The target was an antitoxin Xre-like helix-turn-helix domain-containing protein from Chitinophagaceae: MAKLRKYRQQPPPAPEVKEQAPAYPSVRKTAVPALANFTYKKFRKIADKMPLTQSEWAGILHLSERTLQRYAQQNSSFEGIYTDRILQLQELFNLGLGTFTDAATFYQWLKKEKQIMGQVWGFEALSTSRGIQELSDQLIRIQHGVYA

The starting design was an 81-residue minibinder: SEEERRQARENARADVLFYDAQSRVEKARAAGDSESAVALARETLEALERRLRRSPGNPHLRSLYREALRRYRRERRRARQ

The two are predicted to dock like this:
């Protein structure tokens, strides 16, 4: 078994101010804008493009594996902050899959420590909006700034 | 700064070169094609050497070059066995 770098074992779930539902009567079940109804099934379409494990996804989203398993069983919708993270990752995956030969190679690149703009970024970069943005910017630099 | 951005682009290009080539070497080795594995590893080493010559003070390129050299030597040794 490969030994993983020690994760922060207890990122407290962010004490988010729960969005106070405006006085919508039952929006969650009847009329949901496409961005507001982000089910586990929609998440899987994105996640299945890459060989990330469920444990890795749980760490990236700051959720427990048990919570993610429950979402899978019930096809639950993600709260907006998780949806935003998953969509940000979708953009990164599109960039990486367009840059590297295949998903496995892009995944290897994600796993290794990289120097970007004077900082070292490892796999944990995927767990923050700043880290995801830095990886995305790096791939954009390849696609838009490639001259001899 | 502009120098940092330029170096970030150089490092990104070297990463793509290195990891794509490493994947191809590993696939050739898994298929038992030692000649292709050695050739791909050699090609990778030479490409990184050219980049390092253009930026000899780049520690990221130096690190990738050293890894590519180790891989090339290993594939040569294996191909002779």
């Amino acid at each position: 078994m490969a030994k993983l770098r020690k994760y922060r074992q207890q990122p407290p779930p962010a004490p988010e101010v729960k969005e106070q539902a405006p006085a919508y009567p039952s929006v969650r079940k009847t009329a949901v804008p496409a961005l507001a109804n982000f089910t586990y099934k929609k998440f899987r379409k994105i996640a299945d493009k890459m060989p990330l494990t469920q444990s890795e996804w749980a760490g990236i989203l700051h959720l427990s594996e048990r919570t993610l398993q429950r979402y899978a069983q019930q096809n639950s919708s993600f709260e907006g902050i998780y949806t935003d993270r998953i969509l940000q990752l979708q953009e990164l995956f599109n960039l990486g899959l367009g840059t590297f030969t295949d998903a496995a190679t892009f995944y290897q690149w994600l796993k290794k420590e990289k120097q970007i703009m004077g900082q070292v970024w490892g796999f944990e970069a995927l767990s923050t909006s700043r880290g995801i943005q830095e990886l995305s910017d790096q791939l954009i630099r390849i696609q838009h700034g490639v001259y001899a | 700064s502009e120098e940092e951005r330029r170096q970030a682009r150089e490092n990104a290009r070297a990463d793509v070169l290195f990891y794509d080539a490493q994947s191809r070497v590993e696939k050739a080795r898994a298929a038992g094609d030692s000649e292709s594995a050695v050739a791909l590893a050699r090609e990778t080493l030479e490409a990184l050497e050219r980049r390092l010559r253009r930026s000899p003070g780049n520690p990221h390129l130096r690190s990738l070059y050293r890894e590519a050299l180790r891989r090339y030597r290993r594939e040569r040794r294996r191909a002779r066995q």

The site lay in the target's C-terminal region, and the binder met it with one face of its first helix. At one end, binder E4, R5 and A8 rested on target M117. In the middle, binder A12 and V16 lay against target I142, while binder D15 and Y19 met target W109. At the far end, binder D20, S23 and K27 made polar contacts with target T101, T105 and D102, respectively.

All structures and binding outcomes here were computed, not measured. Each variant carried one or more swaps in the binder and was compared with the parent sequence, the best design up to that point.

The A8→K swap was predicted to be detrimental. A8 had nestled against target M117 and R141, with a backbone-mediated hydrogen bond to target Q138. The lysine variant could not be placed reliably, perhaps because a long side chain did not fit where a methyl group had sat.

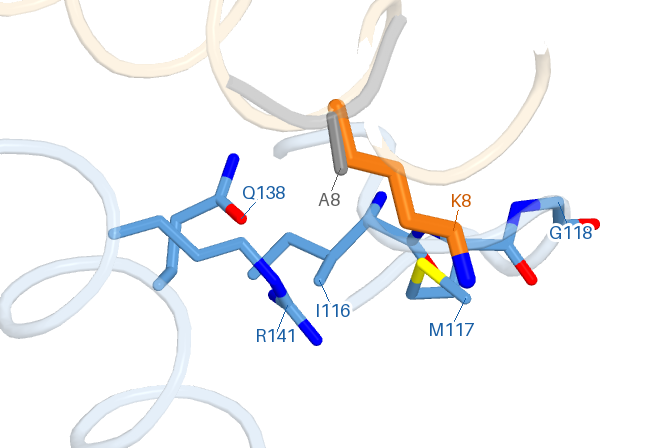
A8→K laid onto the parent's pose, with the old side chain in gray, the new one in orange, and target residues including M117, Q138 and R141 in blue. In every panel, a dashed line is a polar contact in that particular model; the description keeps to bonds found in a majority of the models.

Relative to the parent sequence, D15→N probably bound worse in the model. The aspartate had both touched and hydrogen-bonded to target W109, and the asparagine variant had no dependable pose. The two residues are nearly the same size, so the carboxylate itself may have mattered, as a strong acceptor for the tryptophan's ring NH.

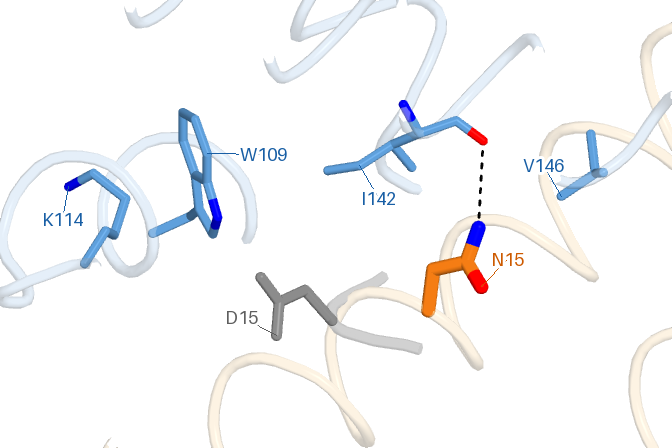
D15→N with target W109, K114, I142 and V146.

With E4→K, predicted engagement of the target was about unchanged. E4 had leaned on target M117, a contact that needs no particular charge. The variant's placement was uncertain, so whether lysine did likewise was unclear. The parent sequence was kept.

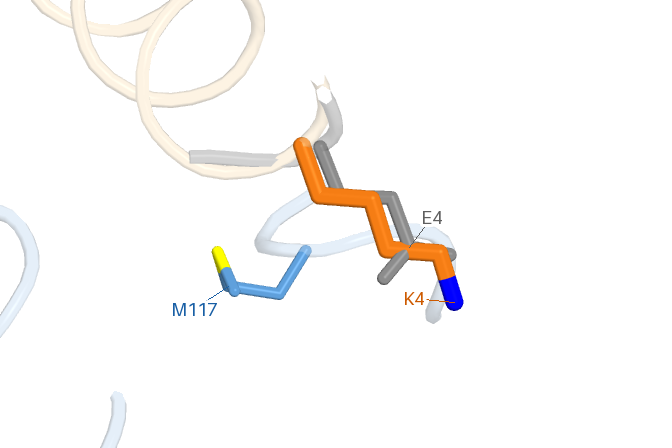
E4→K with target M117.

The A12→N variant was expected to be a weaker binder than its parent. A12 had fitted against target Q138 and I142, and no clear binding arrangement emerged after the swap. A larger, polar group plausibly suited this close, partly hydrophobic spot poorly.

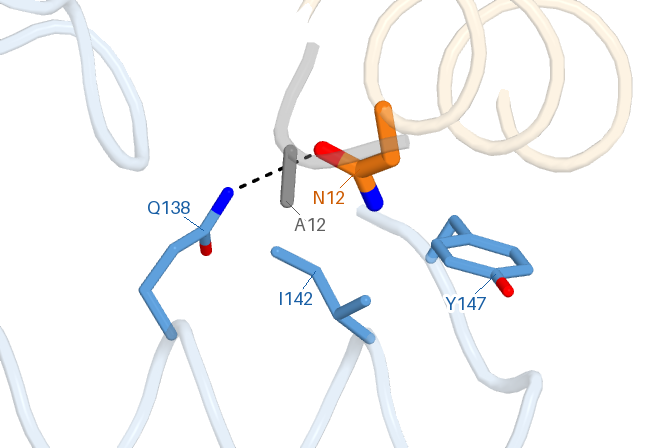
A12→N with target Q138, I142 and Y147.

For A8→E, the computed verdict was unfavorable. Glutamate might in principle have paired with target R141, but no trustworthy pose replaced the alanine's contacts. Both charges had now fared badly here, suggesting a shortage of room.

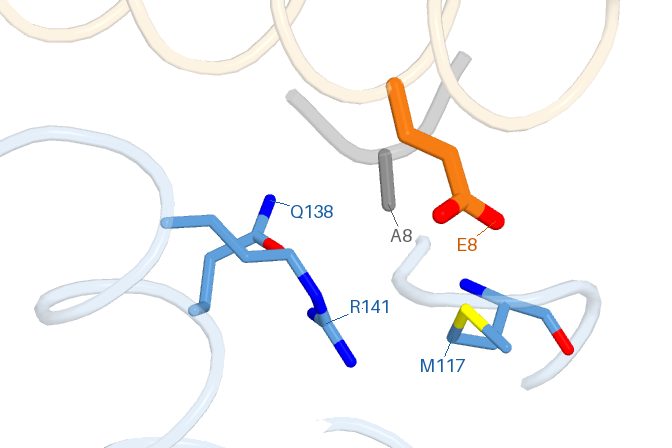
A8→E with target M117, Q138 and R141.

Compared with the parent, N11→M was predicted to bind worse. N11 had only brushed target Q115 and Q138, and the methionine variant's position was unresolved. Such faint contacts did not explain the loss, although a polar residue may be the better neighbor for two glutamines.

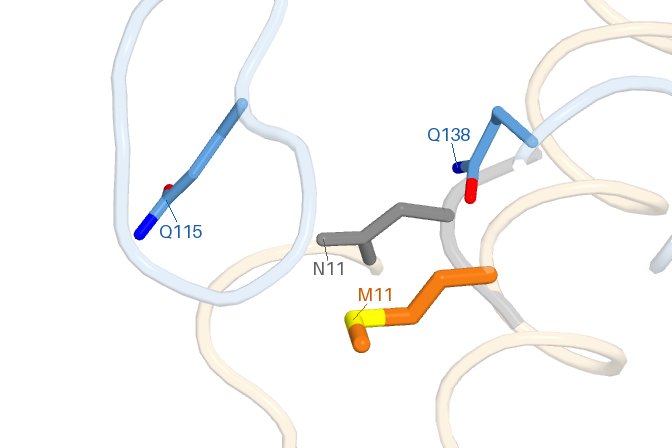
N11→M with target Q115 and Q138.

Modelled engagement waned with D15→Q. The variant gave no reliable counterpart to the aspartate's hydrogen bond with target W109. A longer amide served no better as a replacement than the short one had, again pointing to the carboxylate.

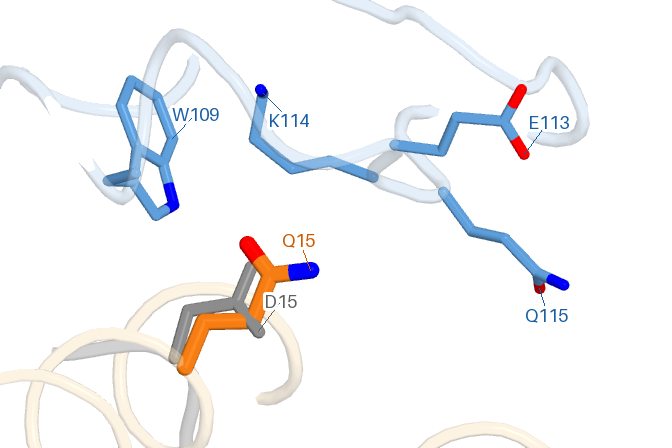
D15→Q laid onto the parent's pose, with target W109, E113, K114 and Q115.

The R13→E variant was predicted to be the stronger binder, and it became the parent sequence. R13 had rested on target V146, whereas glutamate made no lasting contact with the target. Elsewhere, binder N11 gained a hydrogen bond to the backbone of target Q115, so the benefit may have been indirect.

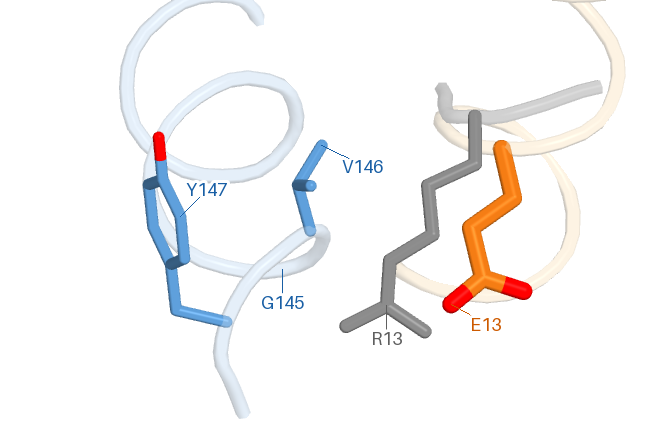
R13→E with target G145, V146 and Y147.

A8→L was computed to be strongly detrimental. Leucine is a natural partner for methionine, yet the alanine's fit against target M117 and R141 gave way to an ill-defined complex. With an uncharged residue also disfavored, bulk was the likeliest common cause.

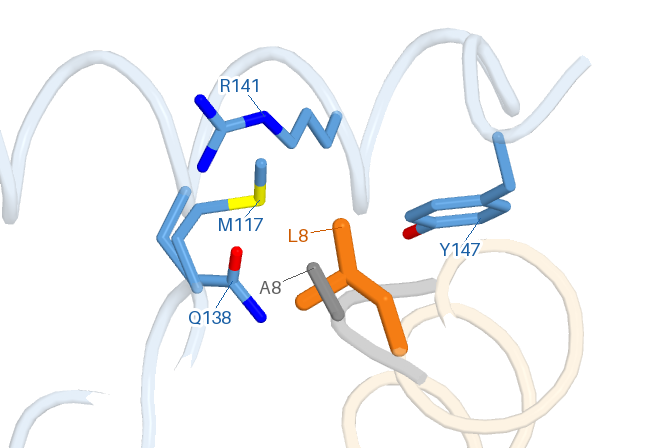
A8→L with target M117, Q138, R141 and Y147.

Against the parent sequence, D20→N was predicted to bind far better, and it was carried forward alongside E13. The aspartate had hydrogen-bonded to the side chain and backbone of target T101. Asparagine kept both bonds, added one to the backbone of target T99, and lay against target F100. An amide can donate a hydrogen bond to a backbone carbonyl, which a charged carboxylate cannot, and this probably made it a better match for the loop.

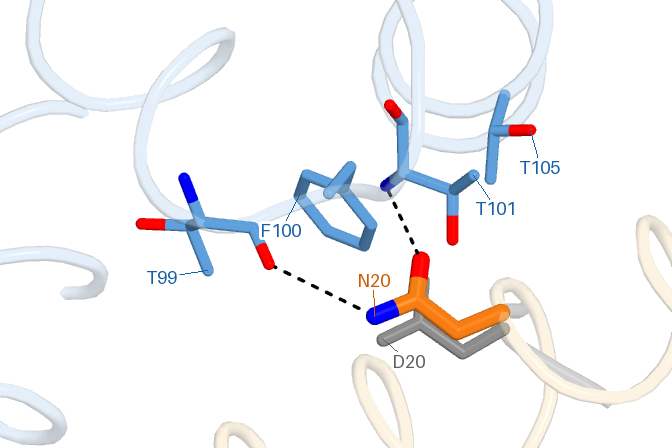
D20→N with target T99, F100, T101 and T105.

Predicted engagement persisted at about the same level with the reversal E13→R, and E13 stayed. Glutamate had grazed target I142 in this parent. Arginine grazed I142 and G145, while binder R5 lost its contact with target M117. The earlier advantage of glutamate thus did not reappear with N20 present, a reminder that a swap's effect can depend on its background.

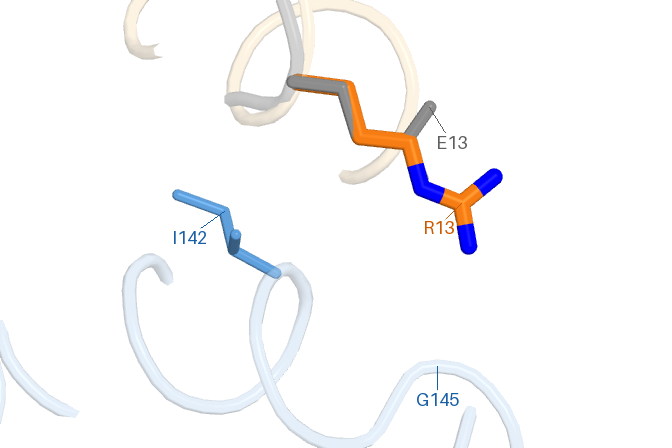
E13→R with target I142 and G145.

The E13→L variant was modelled as neither stronger nor weaker, and was not adopted. Leucine settled against target I142, which glutamate had only skimmed. An added hydrophobic contact need not pay off, and position 13 appeared to be peripheral.

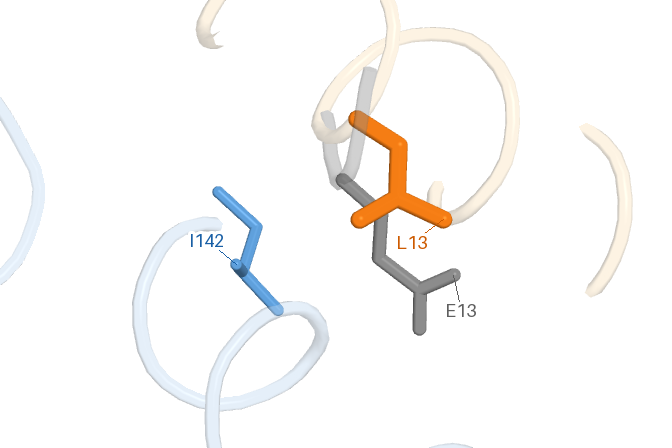
E13→L with target I142.

The computed verdict on A8→R was a large loss. The alanine's contacts with target M117, Q138 and R141 had no credible replacement. Arginine could have been repelled by R141, but crowding was the explanation that also fitted lysine, glutamate and leucine.

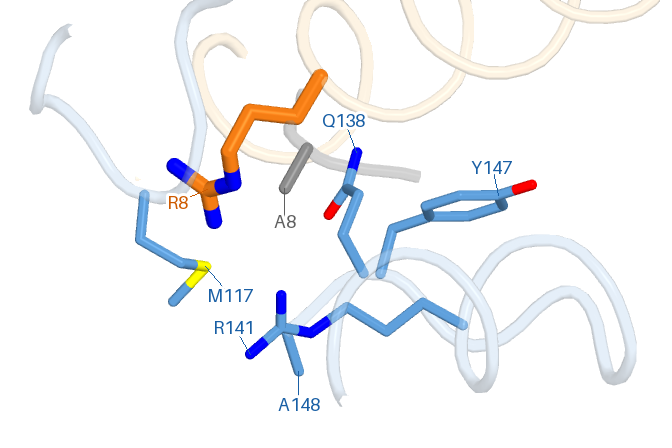
A8→R with target M117, Q138, R141, Y147 and A148.

Relative to the parent, Y19→D was expected to bind far worse. The tyrosine had spread across target F100, Q108, W109 and K112, and the aspartate variant found no convincing pose. A short, charged side chain presumably could not cover this largely aromatic patch.

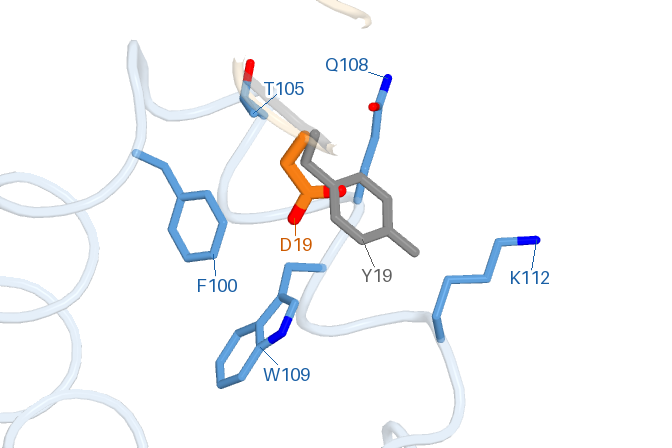
Y19→D laid onto the parent's pose, with target F100, T105, Q108, W109 and K112.

When D15→N was tried again, now with E13 and N20 present, predicted engagement fell sharply. The aspartate had still been bonded to target W109, and without it the binder's placement was again doubtful. The same acid-to-amide swap that helped at position 20 hurt here, probably because this partner called for a strong acceptor.

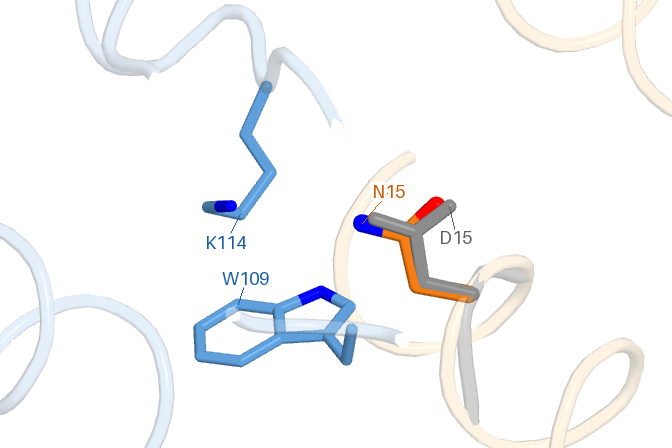
D15→N laid onto the parent's pose, with target W109 and K114.

The R9→N variant came out as the weaker binder in the prediction. R9 had lightly touched target R141 and G145, and asparagine reached only R141. Neighboring binder A8 also lost its packing against R141, so the long arginine may have helped to seat this turn of the helix.

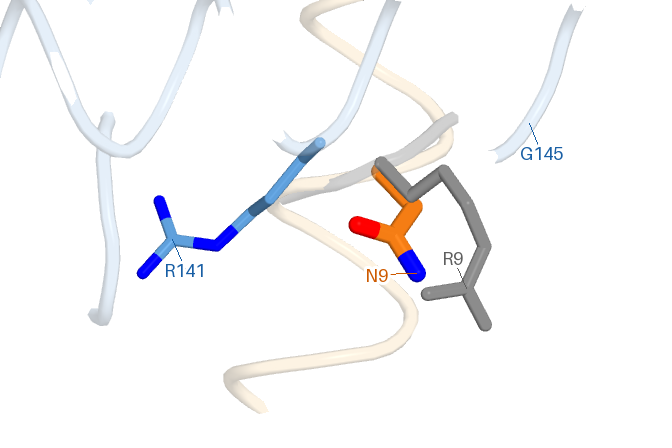
R9→N with target R141 and G145.

Y19→A was predicted to be highly detrimental. Alanine gave up the ring's contacts with target F100, Q108, W109 and K112, merely brushing T105, and the binder shifted. Binder S23 picked up contacts with target T101 and D102, but binder E4 lost target M117, and binder A8 lost both its packing on target R141 and its bond to Q138. As no charge had been introduced, the missing ring was the likely cause, and it seemed to anchor the whole helix.

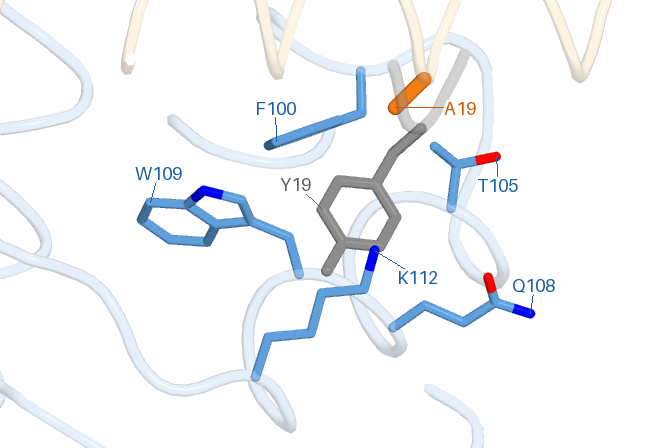
Y19→A with target F100, T105, Q108, W109 and K112.

Compared with the parent sequence, E4→D probably bound about the same in the model, and E4 was retained. The shorter acid still lay against target M117. Together with the lysine variant, this suggested that position 4 tolerated changes in both length and charge.

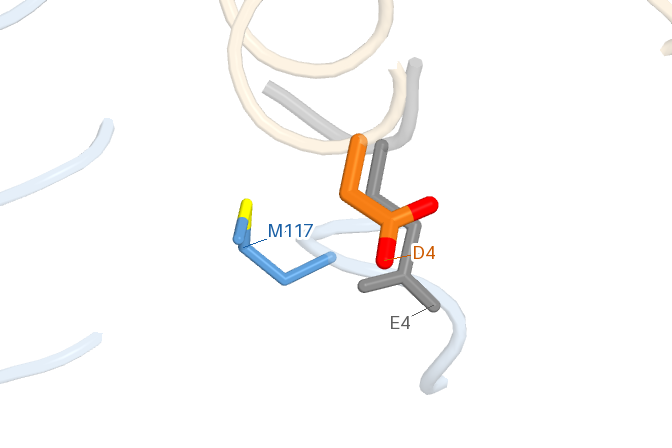
E4→D with target M117.

With H60→N and E67→D together, predicted engagement intensified, and both swaps entered the parent sequence. Both lay in the binder's third helix, where neither original residue had kept in contact with the target. N60 just reached target Q115, and D67 made no persistent contact. The contacts did not explain the gain, and neither swap could be credited alone.

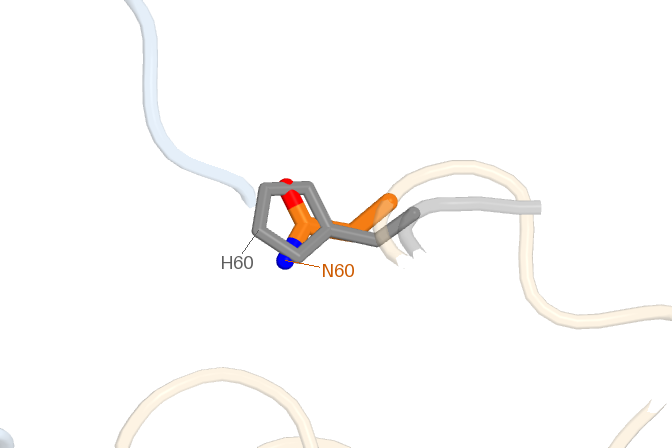
H60→N, with no target residue near enough to be drawn.

The best design overall carried R13→E, D20→N, H60→N and E67→D. It had a confidently modelled interface and was predicted to bind far better than the starting design: SEEERRQARENAEADVLFYNAQSRVEKARAAGDSESAVALARETLEALERRLRRSPGNPNLRSLYRDALRRYRRERRRARQ

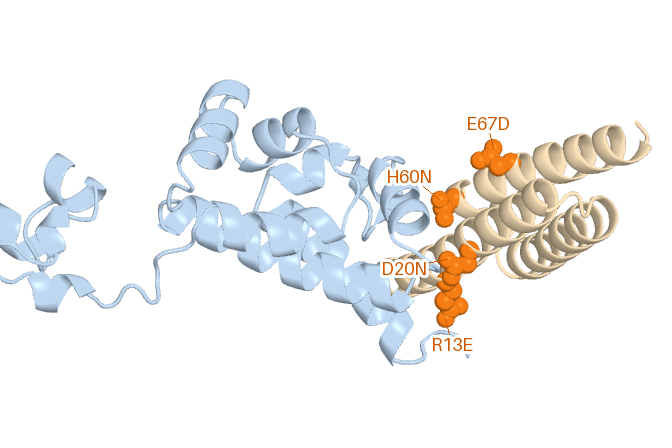
The whole final complex, with the target in pale blue, the binder in pale orange and the side chains that differ from the start as orange spheres.

For this target, the predictions favored a single helical face with small residues at the close approaches. That meant alanine at binder position 8, against target M117 and R141, and alanine at position 12, against target Q138 and I142. They favored a large aromatic at position 19, tyrosine here, covering target F100, Q108, W109 and K112. Binder V16, which was never varied, packed between target T99, F100 and I142.

Among the polar contacts, the predictions favored aspartate at binder position 15 for target W109, and asparagine at position 20 for target T99 and T101. Keeping binder R9 was also preferred, as was keeping N11, which bonded to the backbone of target Q115. Binder positions 4 and, with N20 present, 13 were permissive. The swaps to avoid were those that added bulk at 8 or 12, replaced the acid at 15 with an amide, or removed the ring at 19.